The target is a nucleotide pyrophosphohydrolase from Collinsella, possibly just one domain of it.

Target sequence: MTRVKLTSVRTFPHVAPNKPQALKVLEEASETVEACKKWLLADGFQKCNAEQVPADWADAEFNDLMDEIADTIQASCNLAAALGVEDLTPYLARCEERNRHRGRYDE

Starting nanobody, numbered sequentially along the chain: QVQLVESGGGLAQAGGSLRLSCAASGRISSDNVMAWFRQPPGKEREFVAAGISGSGRTYYADSVKGRFTISRDNAKNTVYLQMNSLKPEDTAVYYCAAKELLDSPEDTLRQYWGQGTQVTVSS

Modelled complex:
């Protein structure tokens, strides 16, 4: 079983429950997709040409992808805060239980 | 089927310039890396420069930094290598390579090579 560790996320002081706030989530997710495509290309190129291309060649693309993932998490937490939610724990637990019921964990 | 066609090779004097072009024919994914490698006489192929689609970073081997510039025309699926301040050590067959990102989980990346173009730099 693999887990990704998160700590609490500090939210922005000026959030509001409106369409622009929700659209930030889409914007950051779209940027995550683009960063992932660039990383897949860079990593795949290095691995296919490992004798000529240094092993750390795709490190910048990897770090950019991690940054976009973090931005997507930030945008989602800002939206939760805009709706008055300070603790996502019960919602994440419900999400995990739904996925378990659907067989996503091979249990 | 994708084919890569290099052009622009030839003879140059030390200190001179050449511009190489590589055009991808056929359908290639807009998500790609296009790159230049070279093989000097009697030596192994070595990396020269690469560019990632979508305003991605450009990369250069240390031996060519500041002298060579890679650029792209994404509309034509063409990559260029501007070679300035040429040295006899730059003498090599220059190969274009491309790697495309596919949507298939079984074949996510595909790589292509051109036939090569000779660059000769006399002292």
């Amino acid at each position: 079983m693999t887990r990704v560790k998160l700590t609490s996320v500090r939210t922005f002081p000026h959030v509001a429950p409106n369409k622009p706030q929700a659209l930030k989530v889409l914007e950051e997710a779209s940027e995550t997709v683009e960063a992932c495509k660039k990383w897949l290309l860079a990593d795949g190129f290095q691995k296919c040409n490992a004798e000529q291309v240094p092993a750390d060649w795709a490190d910048a693309e990897f770090n950019d992808l991690m940054d976009e993932i973090a931005d997507t998490i930030q945008a989602s937490c800002n939206l939760a805060a805009a709706l008055g939610v300070e603790d996502l724990t019960p919602y994440l637990a419900r999400c995990e239980e739904r996925n378990r019921h659907r067989g996503r964990y091979d249990e | 089927q994708v084919q890569l066609v290099e052009s622009g090779g030839g003879l140059a004097q030390a200190g001179g310039s050449l511009r190489l072009s590589c055009a991808a024919s056929g359908r290639i994914s807009s998500d790609n890396v296009m790159a230049w490698f070279r093989q000097p006489p009697g030596k192994e192929r070595e990396f020269v420069a690469a560019g990632i689609s979508g305003s991605g970073r450009t990369y250069y081997a240390d031996s060519v930094k500041g002298r060579f510039t890679i650029s792209r025309d994404n509309a034509k699926n063409t990559v260029y290598l501007q070679m300035n301040s040429l040295k006899p050590e730059d003498t090599a067959v220059y190969y274009c390579a491309a790697k495309e990102l596919l949507d298939s989980p079984e074949d996510t990346l595909r790589q292509y090579w051109g036939q090569g173009t000779q660059v000769t730099v006399s002292s």

All structures and binding effects described here come from computer prediction, not from laboratory measurement.

## Variant 1: R57K

Binder Arg57, in CDR2, rests on target Ala60 and forms salt bridges with Glu61 and Asp64. Does R57K bring a gain, a loss or no change?

Prediction: a loss. The binder can no longer be placed reliably on the target. Lysine keeps the charge, but probably cannot span the acidic pair as arginine's broad guanidinium group does.

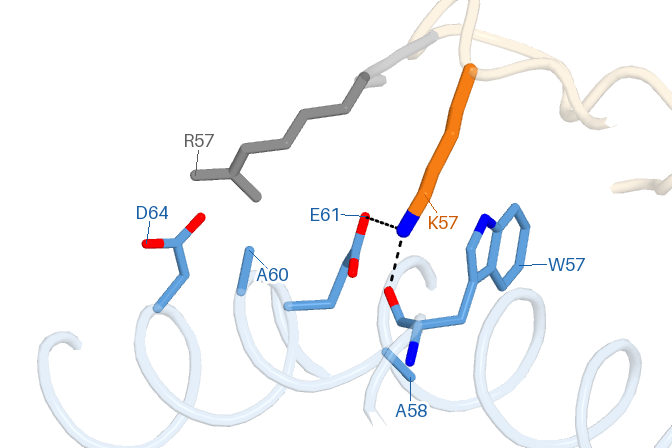
R57K near target Ala60, Glu61 and Asp64, with the old side chain gray, the new one orange and target residues blue. Dashes in these pictures mark polar contacts in a single prediction; the text goes by what most predictions agree on, which may be fewer bonds.

## Variant 2: S104D

Binder Ser104, in CDR3, has no consistent contact with the target. Does S104D raise, lower or preserve binding?

Prediction: it preserves it. Aspartate finds no partner either, so its charge probably matters little. Binder Leu109 loses contact with target Gly44, at no evident cost. The starting design stays.

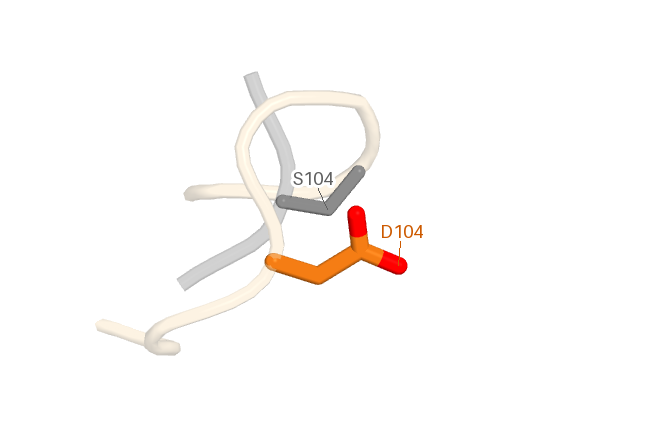
S104D, with no target residue close enough to draw.

## Variant 3: I52Y

Binder Ile52, in CDR2, nestles against target Leu41, Ala42 and Glu61. Is I52Y helpful, harmful or neutral?

Prediction: harmful. No dependable binding arrangement emerges. A tyrosine ring may be too bulky for the space that isoleucine fills.

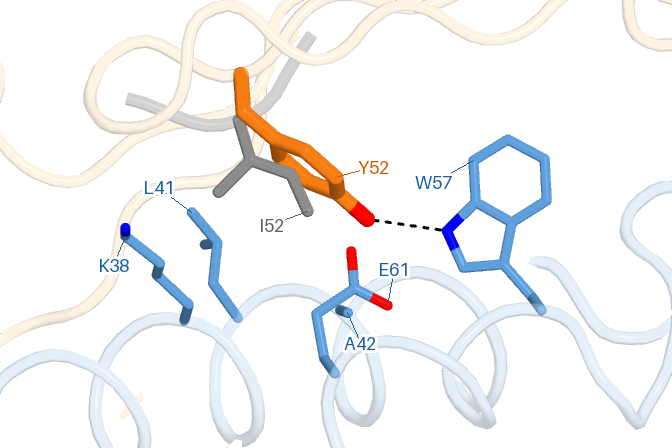
I52Y among target Lys38, Leu41, Ala42, Trp57 and Glu61.

## Variant 4: D31L and Y59W

Binder Asp31, in CDR1, lies against target Lys37 and forms a salt bridge with it, but is also near the like-charged Glu34. Binder Tyr59, in CDR2, leans on target Trp57 and hydrogen-bonds to Glu61. Imagine a binder differing only by D31L and Y59W: how would its affinity compare?

Prediction: roughly unchanged. Leu31 touches target Lys37, Lys38 and Leu41, while Trp59 keeps the Trp57 contact without the hydrogen bond. Binder Arg57 trades its Asp64 salt bridge for a bond to the target Trp57 backbone, and CDR3 contacts shift. Gains and losses may cancel, though the edits cannot be judged separately. Neither is kept.

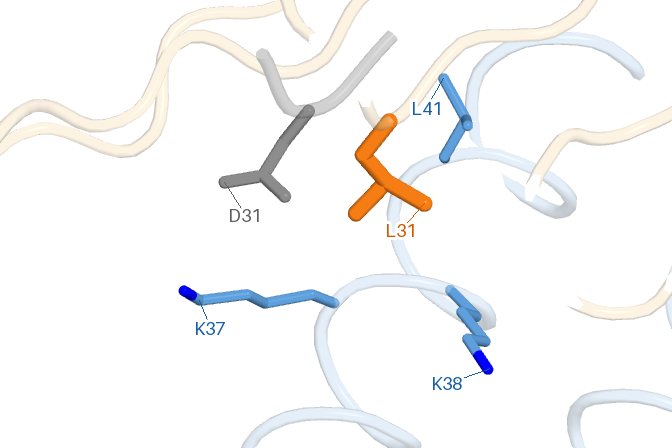
D31L beside target Lys37, Lys38 and Leu41.

## Variant 5: R57Y and Y59I

Binder Arg57 pairs with target Glu61 and Asp64, while binder Tyr59 meets target Trp57 and Glu61. Do R57Y and Y59I favor or disfavor complex formation?

Prediction: they disfavor it. The complex becomes too uncertain to read contacts from. Removing both the charge and the hydroxyl that served Glu61 is a plausible cause, but the blame cannot be divided.

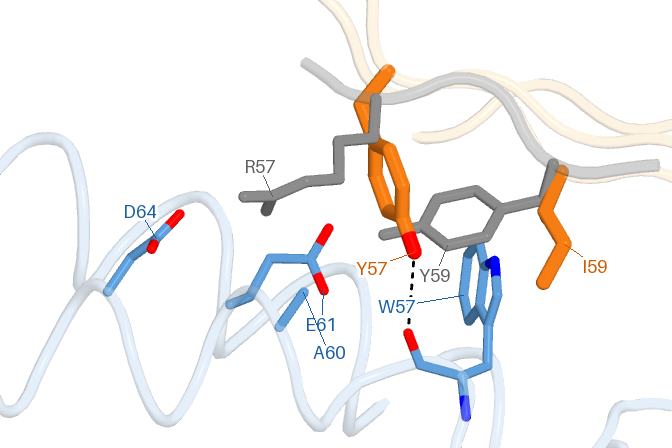
R57Y and Y59I near target Trp57, Ala60, Glu61 and Asp64.

## Variant 6: D31Y and N32E

In CDR1, binder Asp31 pairs with target Lys37, and binder Asn32 only grazes target Leu41. Would switching to D31Y and N32E improve our binder?

Prediction: no, a setback. The binder's position is left in doubt. Leucine at 31 was tolerated in variant 4, so the lost salt bridge alone is an unlikely explanation. Tyrosine's bulk, or a new charge near the hydrophobic Leu41, could be responsible.

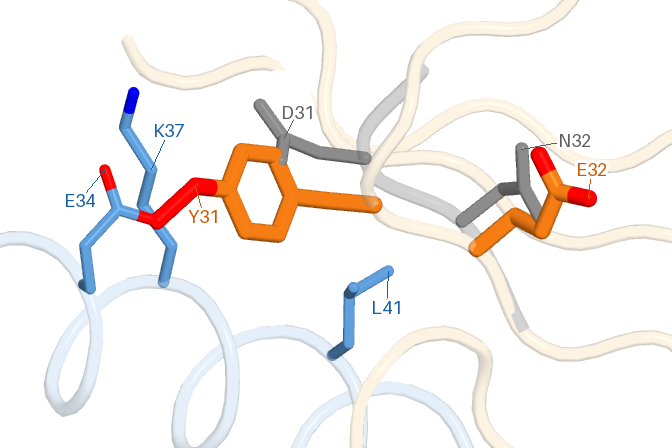
D31Y and N32E near target Glu34, Lys37 and Leu41.

## Variant 7: I52F

Binder Ile52 fits against target Leu41, Ala42 and Glu61. Is I52F a gain, a loss or no change?

Prediction: a loss. As with tyrosine, no trustworthy complex results. Phenylalanine has no hydroxyl, which suggests that the ring itself fits poorly here.

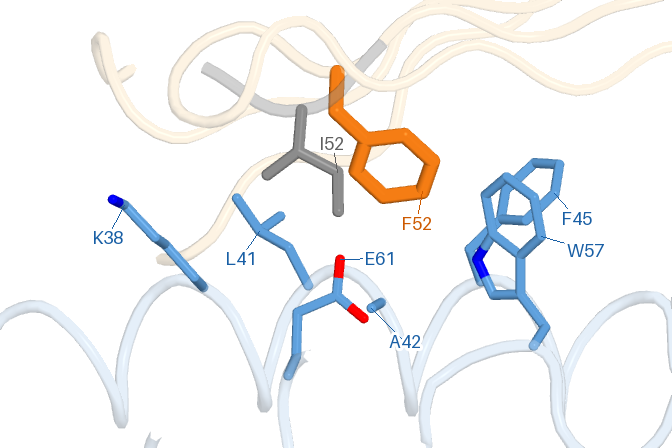
I52F among target Leu41, Ala42, Phe45, Trp57 and Glu61.

## Variant 8: Y59L

Binder Tyr59 lays its ring on target Trp57 and offers its hydroxyl to Glu61. Does Y59L raise, lower or preserve binding?

Prediction: it lowers it. The way the binder docks becomes unclear. Tryptophan was tolerated in variant 4 without the Glu61 hydrogen bond, so leucine more likely lacks the reach and flat surface to cover Trp57.

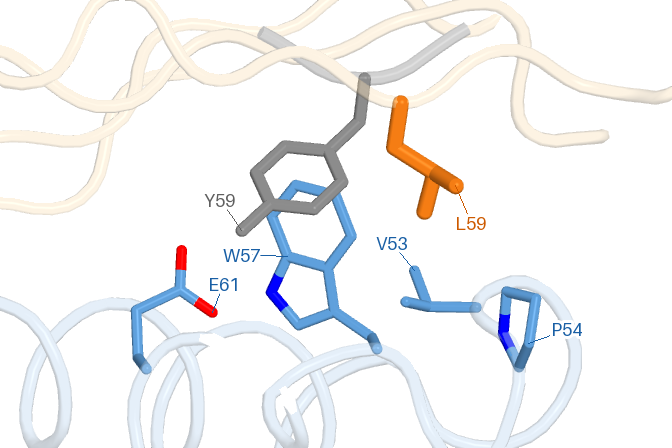
Y59L near target Val53, Pro54, Trp57 and Glu61.

## Variant 9: G56P and S104D

Neither binder Gly56, in CDR2, nor binder Ser104, in CDR3, holds a lasting contact with the target. Are G56P and S104D together helpful, harmful or neutral?

Prediction: helpful. The contacts do not explain why: neither new residue engages the target, and binder Leu109 again loses target Gly44. S104D alone was neutral, which points to G56P, at least in this pairing. Proline may stiffen CDR2 in a shape that suits binding. Both edits are carried forward.

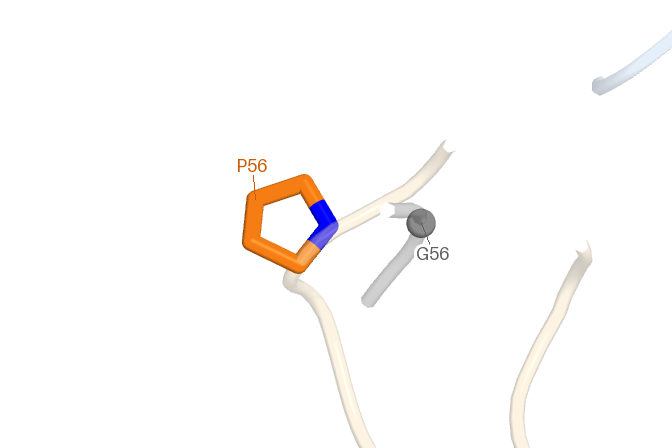
G56P, with the old binder laid onto the new pose and no target residue close enough to draw.

## Variant 10: L101Y

Binder Leu101, in CDR3, sits against target Lys37, Leu40 and Leu41. If the best design so far carried L101Y, how would its affinity compare?

Prediction: higher. Tyr101 gives up Lys37 but stays on Leu40 and Leu41. Its ring may cover these leucines better in this design, although the contacts alone show no clear advantage. The edit is kept.

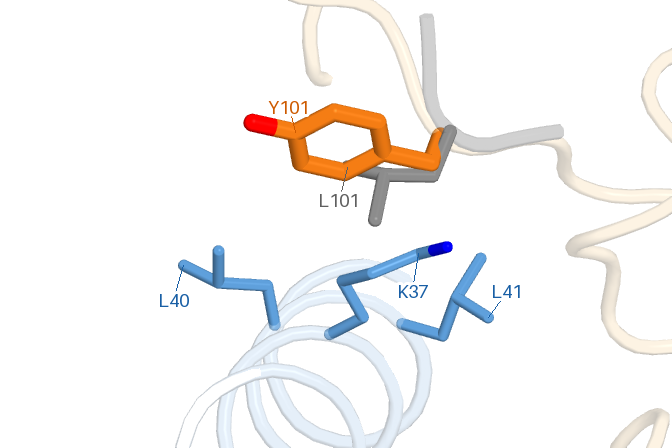
L101Y beside target Lys37, Leu40 and Leu41.

## Variant 11: K99L

Binder Lys99, in CDR3, lies over target Gly44 and Phe45. Does K99L favor or disfavor complex formation?

Prediction: it favors it. Leu99 keeps those contacts and also reaches target Cys48. Binder Ser55 now touches target Lys38, and binder Tyr101 hydrogen-bonds to the target Leu40 backbone. Lysine had no acidic partner on this nonpolar patch, so leucine is probably easier to bury. K99L joins the best design so far.

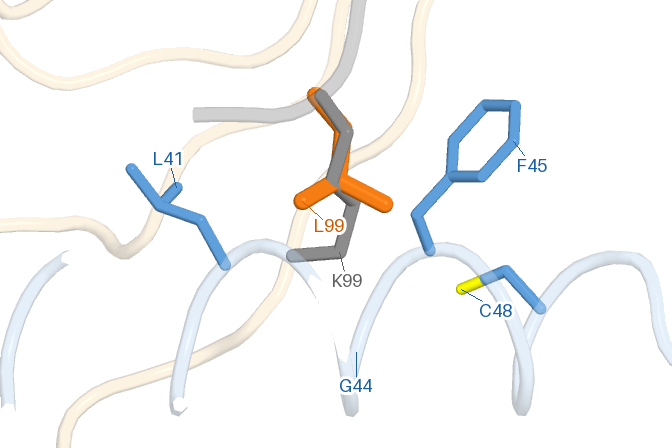
K99L against target Leu41, Gly44, Phe45 and Cys48.

## Variant 12: E106Y

Binder Glu106, in CDR3, makes no regular contact with the target. Would adopting E106Y improve on the best design so far?

Prediction: no, a sideways move. Tyrosine does not engage the target either, which probably explains why trading a charge for a ring matters so little. Glu106 stays.

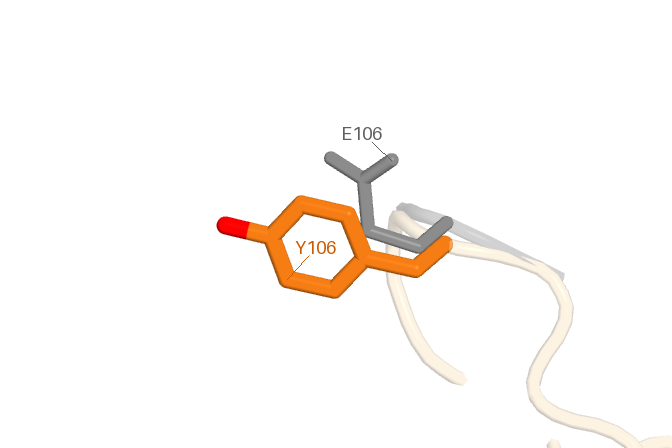
E106Y, with no target residue within drawing range.

## Variant 13: L109I

In the best design so far, binder Leu109 of CDR3 rests on target Gly44 and Cys48. Does L109I give a gain, a loss or no change?

Prediction: no real change. Isoleucine, which branches closer to the backbone, only brushes the same residues. Close packing here seems to contribute little. Leu109 is retained.

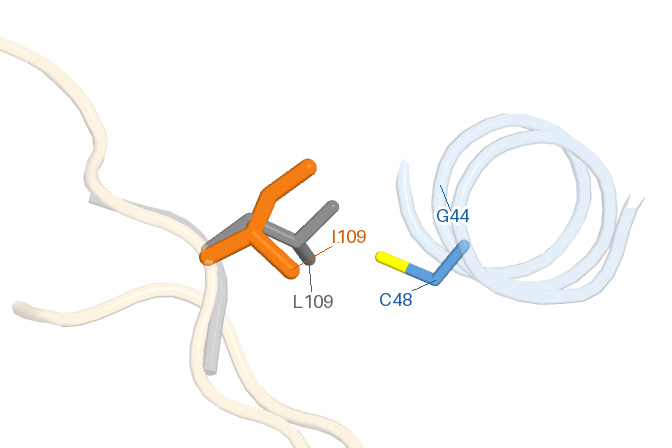
L109I beside target Gly44 and Cys48.

## Variant 14: Y59R

Binder Tyr59 still covers target Trp57 and hydrogen-bonds to Glu61. Does Y59R raise, lower or preserve binding?

Prediction: it preserves it. Arg59 lies on target Trp57, hydrogen-bonds to its backbone and forms a salt bridge with Glu61. A long side chain with a flat, polar end can apparently stand in for the ring, as leucine could not. With no clear gain, Tyr59 stays.

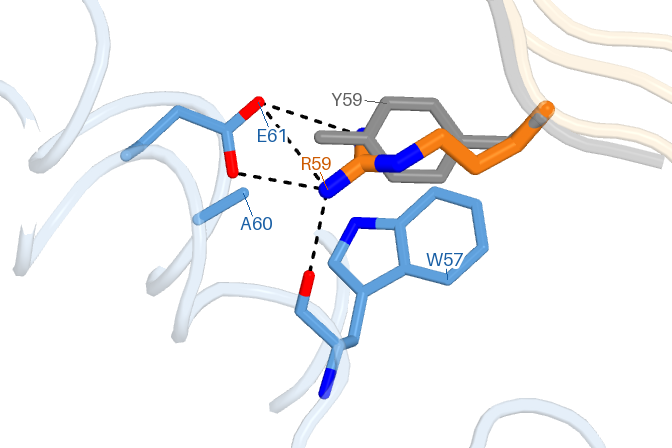
Y59R near target Trp57, Ala60 and Glu61.

## Variant 15: Y101L and E106Y

Binder Tyr101 covers target Leu40 and Leu41 and bonds to the Leu40 backbone, while binder Glu106 has no steady partner. Are Y101L and E106Y helpful, harmful or neutral?

Prediction: neutral. Leu101 loses the hydrogen bond but regains target Lys37, and Tyr106 remains unengaged. Binder Leu99 picks up target Leu41, while binder Leu109 lets go of Cys48. Since E106Y alone was neutral, tyrosine's earlier advantage at 101 may depend on its surroundings, perhaps fading once Leu99 is present. Neither edit is kept.

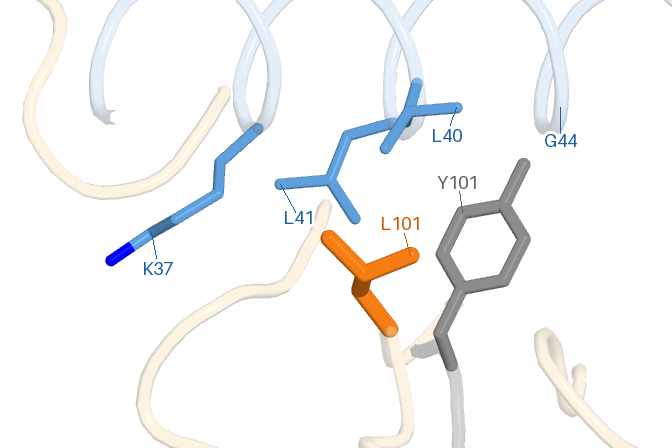
Y101L near target Lys37, Leu40, Leu41 and Gly44.

## Variant 16: G54N

Binder Gly54, in CDR2, hydrogen-bonds through its backbone to target Lys38. Picture the best design so far with only G54N added: how would its affinity compare?

Prediction: comparable. Asn54 keeps the backbone bond and adds no contact, so the side chain is probably incidental. Gly54 stays.

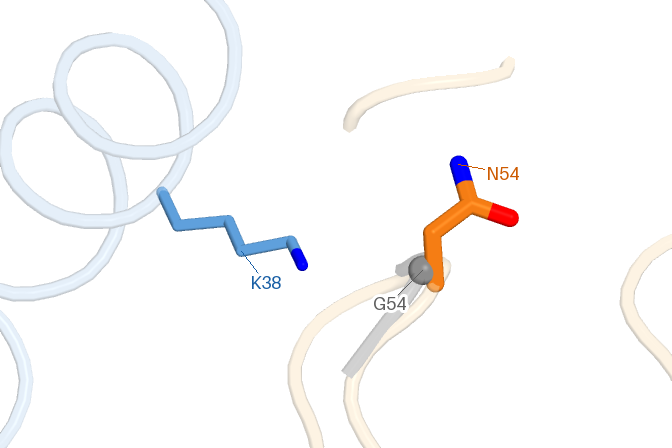
G54N beside target Lys38.

## The final design

The best design overall is variant 11, carrying G56P, K99L, L101Y and S104D. It is predicted to bind far better than the start, with a confidently modelled interface.

Final sequence: QVQLVESGGGLAQAGGSLRLSCAASGRISSDNVMAWFRQPPGKEREFVAAGISGSPRTYYADSVKGRFTISRDNAKNTVYLQMNSLKPEDTAVYYCAALEYLDDPEDTLRQYWGQGTQVTVSS

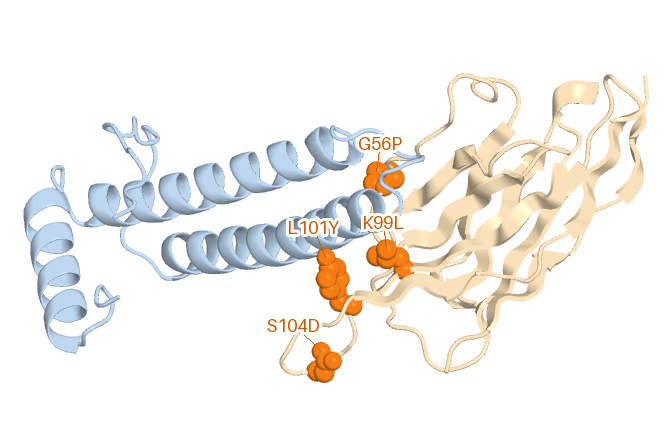
The whole final complex, with the target pale blue, the binder pale orange and side chains that differ from the start as orange spheres.

## What this target wants

The predictions favor nonpolar cover over the target's helical surface at Leu40, Leu41, Gly44, Phe45 and Cys48. Leucine suits binder position 99 better than lysine, and tyrosine suits 101, though leucine can match it in some settings. Binder Val33, Ala35, Ala50 and the framework residues Phe37 and Phe47 also surround target Phe45, with the phenylalanines reaching the Gln52 loop, but none of these was varied.

In CDR2, the predictions favor the compact isoleucine at 52 and arginine at 57, facing target Glu61 and Asp64. Position 59 does best with a large, flat group over target Trp57: tyrosine, arginine or perhaps tryptophan. Proline at 56 appears to help without touching the target. Binder positions 54, 104, 106 and 109 tolerate the single edits tried.

The edits to avoid, according to the predictions, are aromatic rings at 52, lysine at 57, leucine at 59, and the pairs R57Y with Y59I and D31Y with N32E.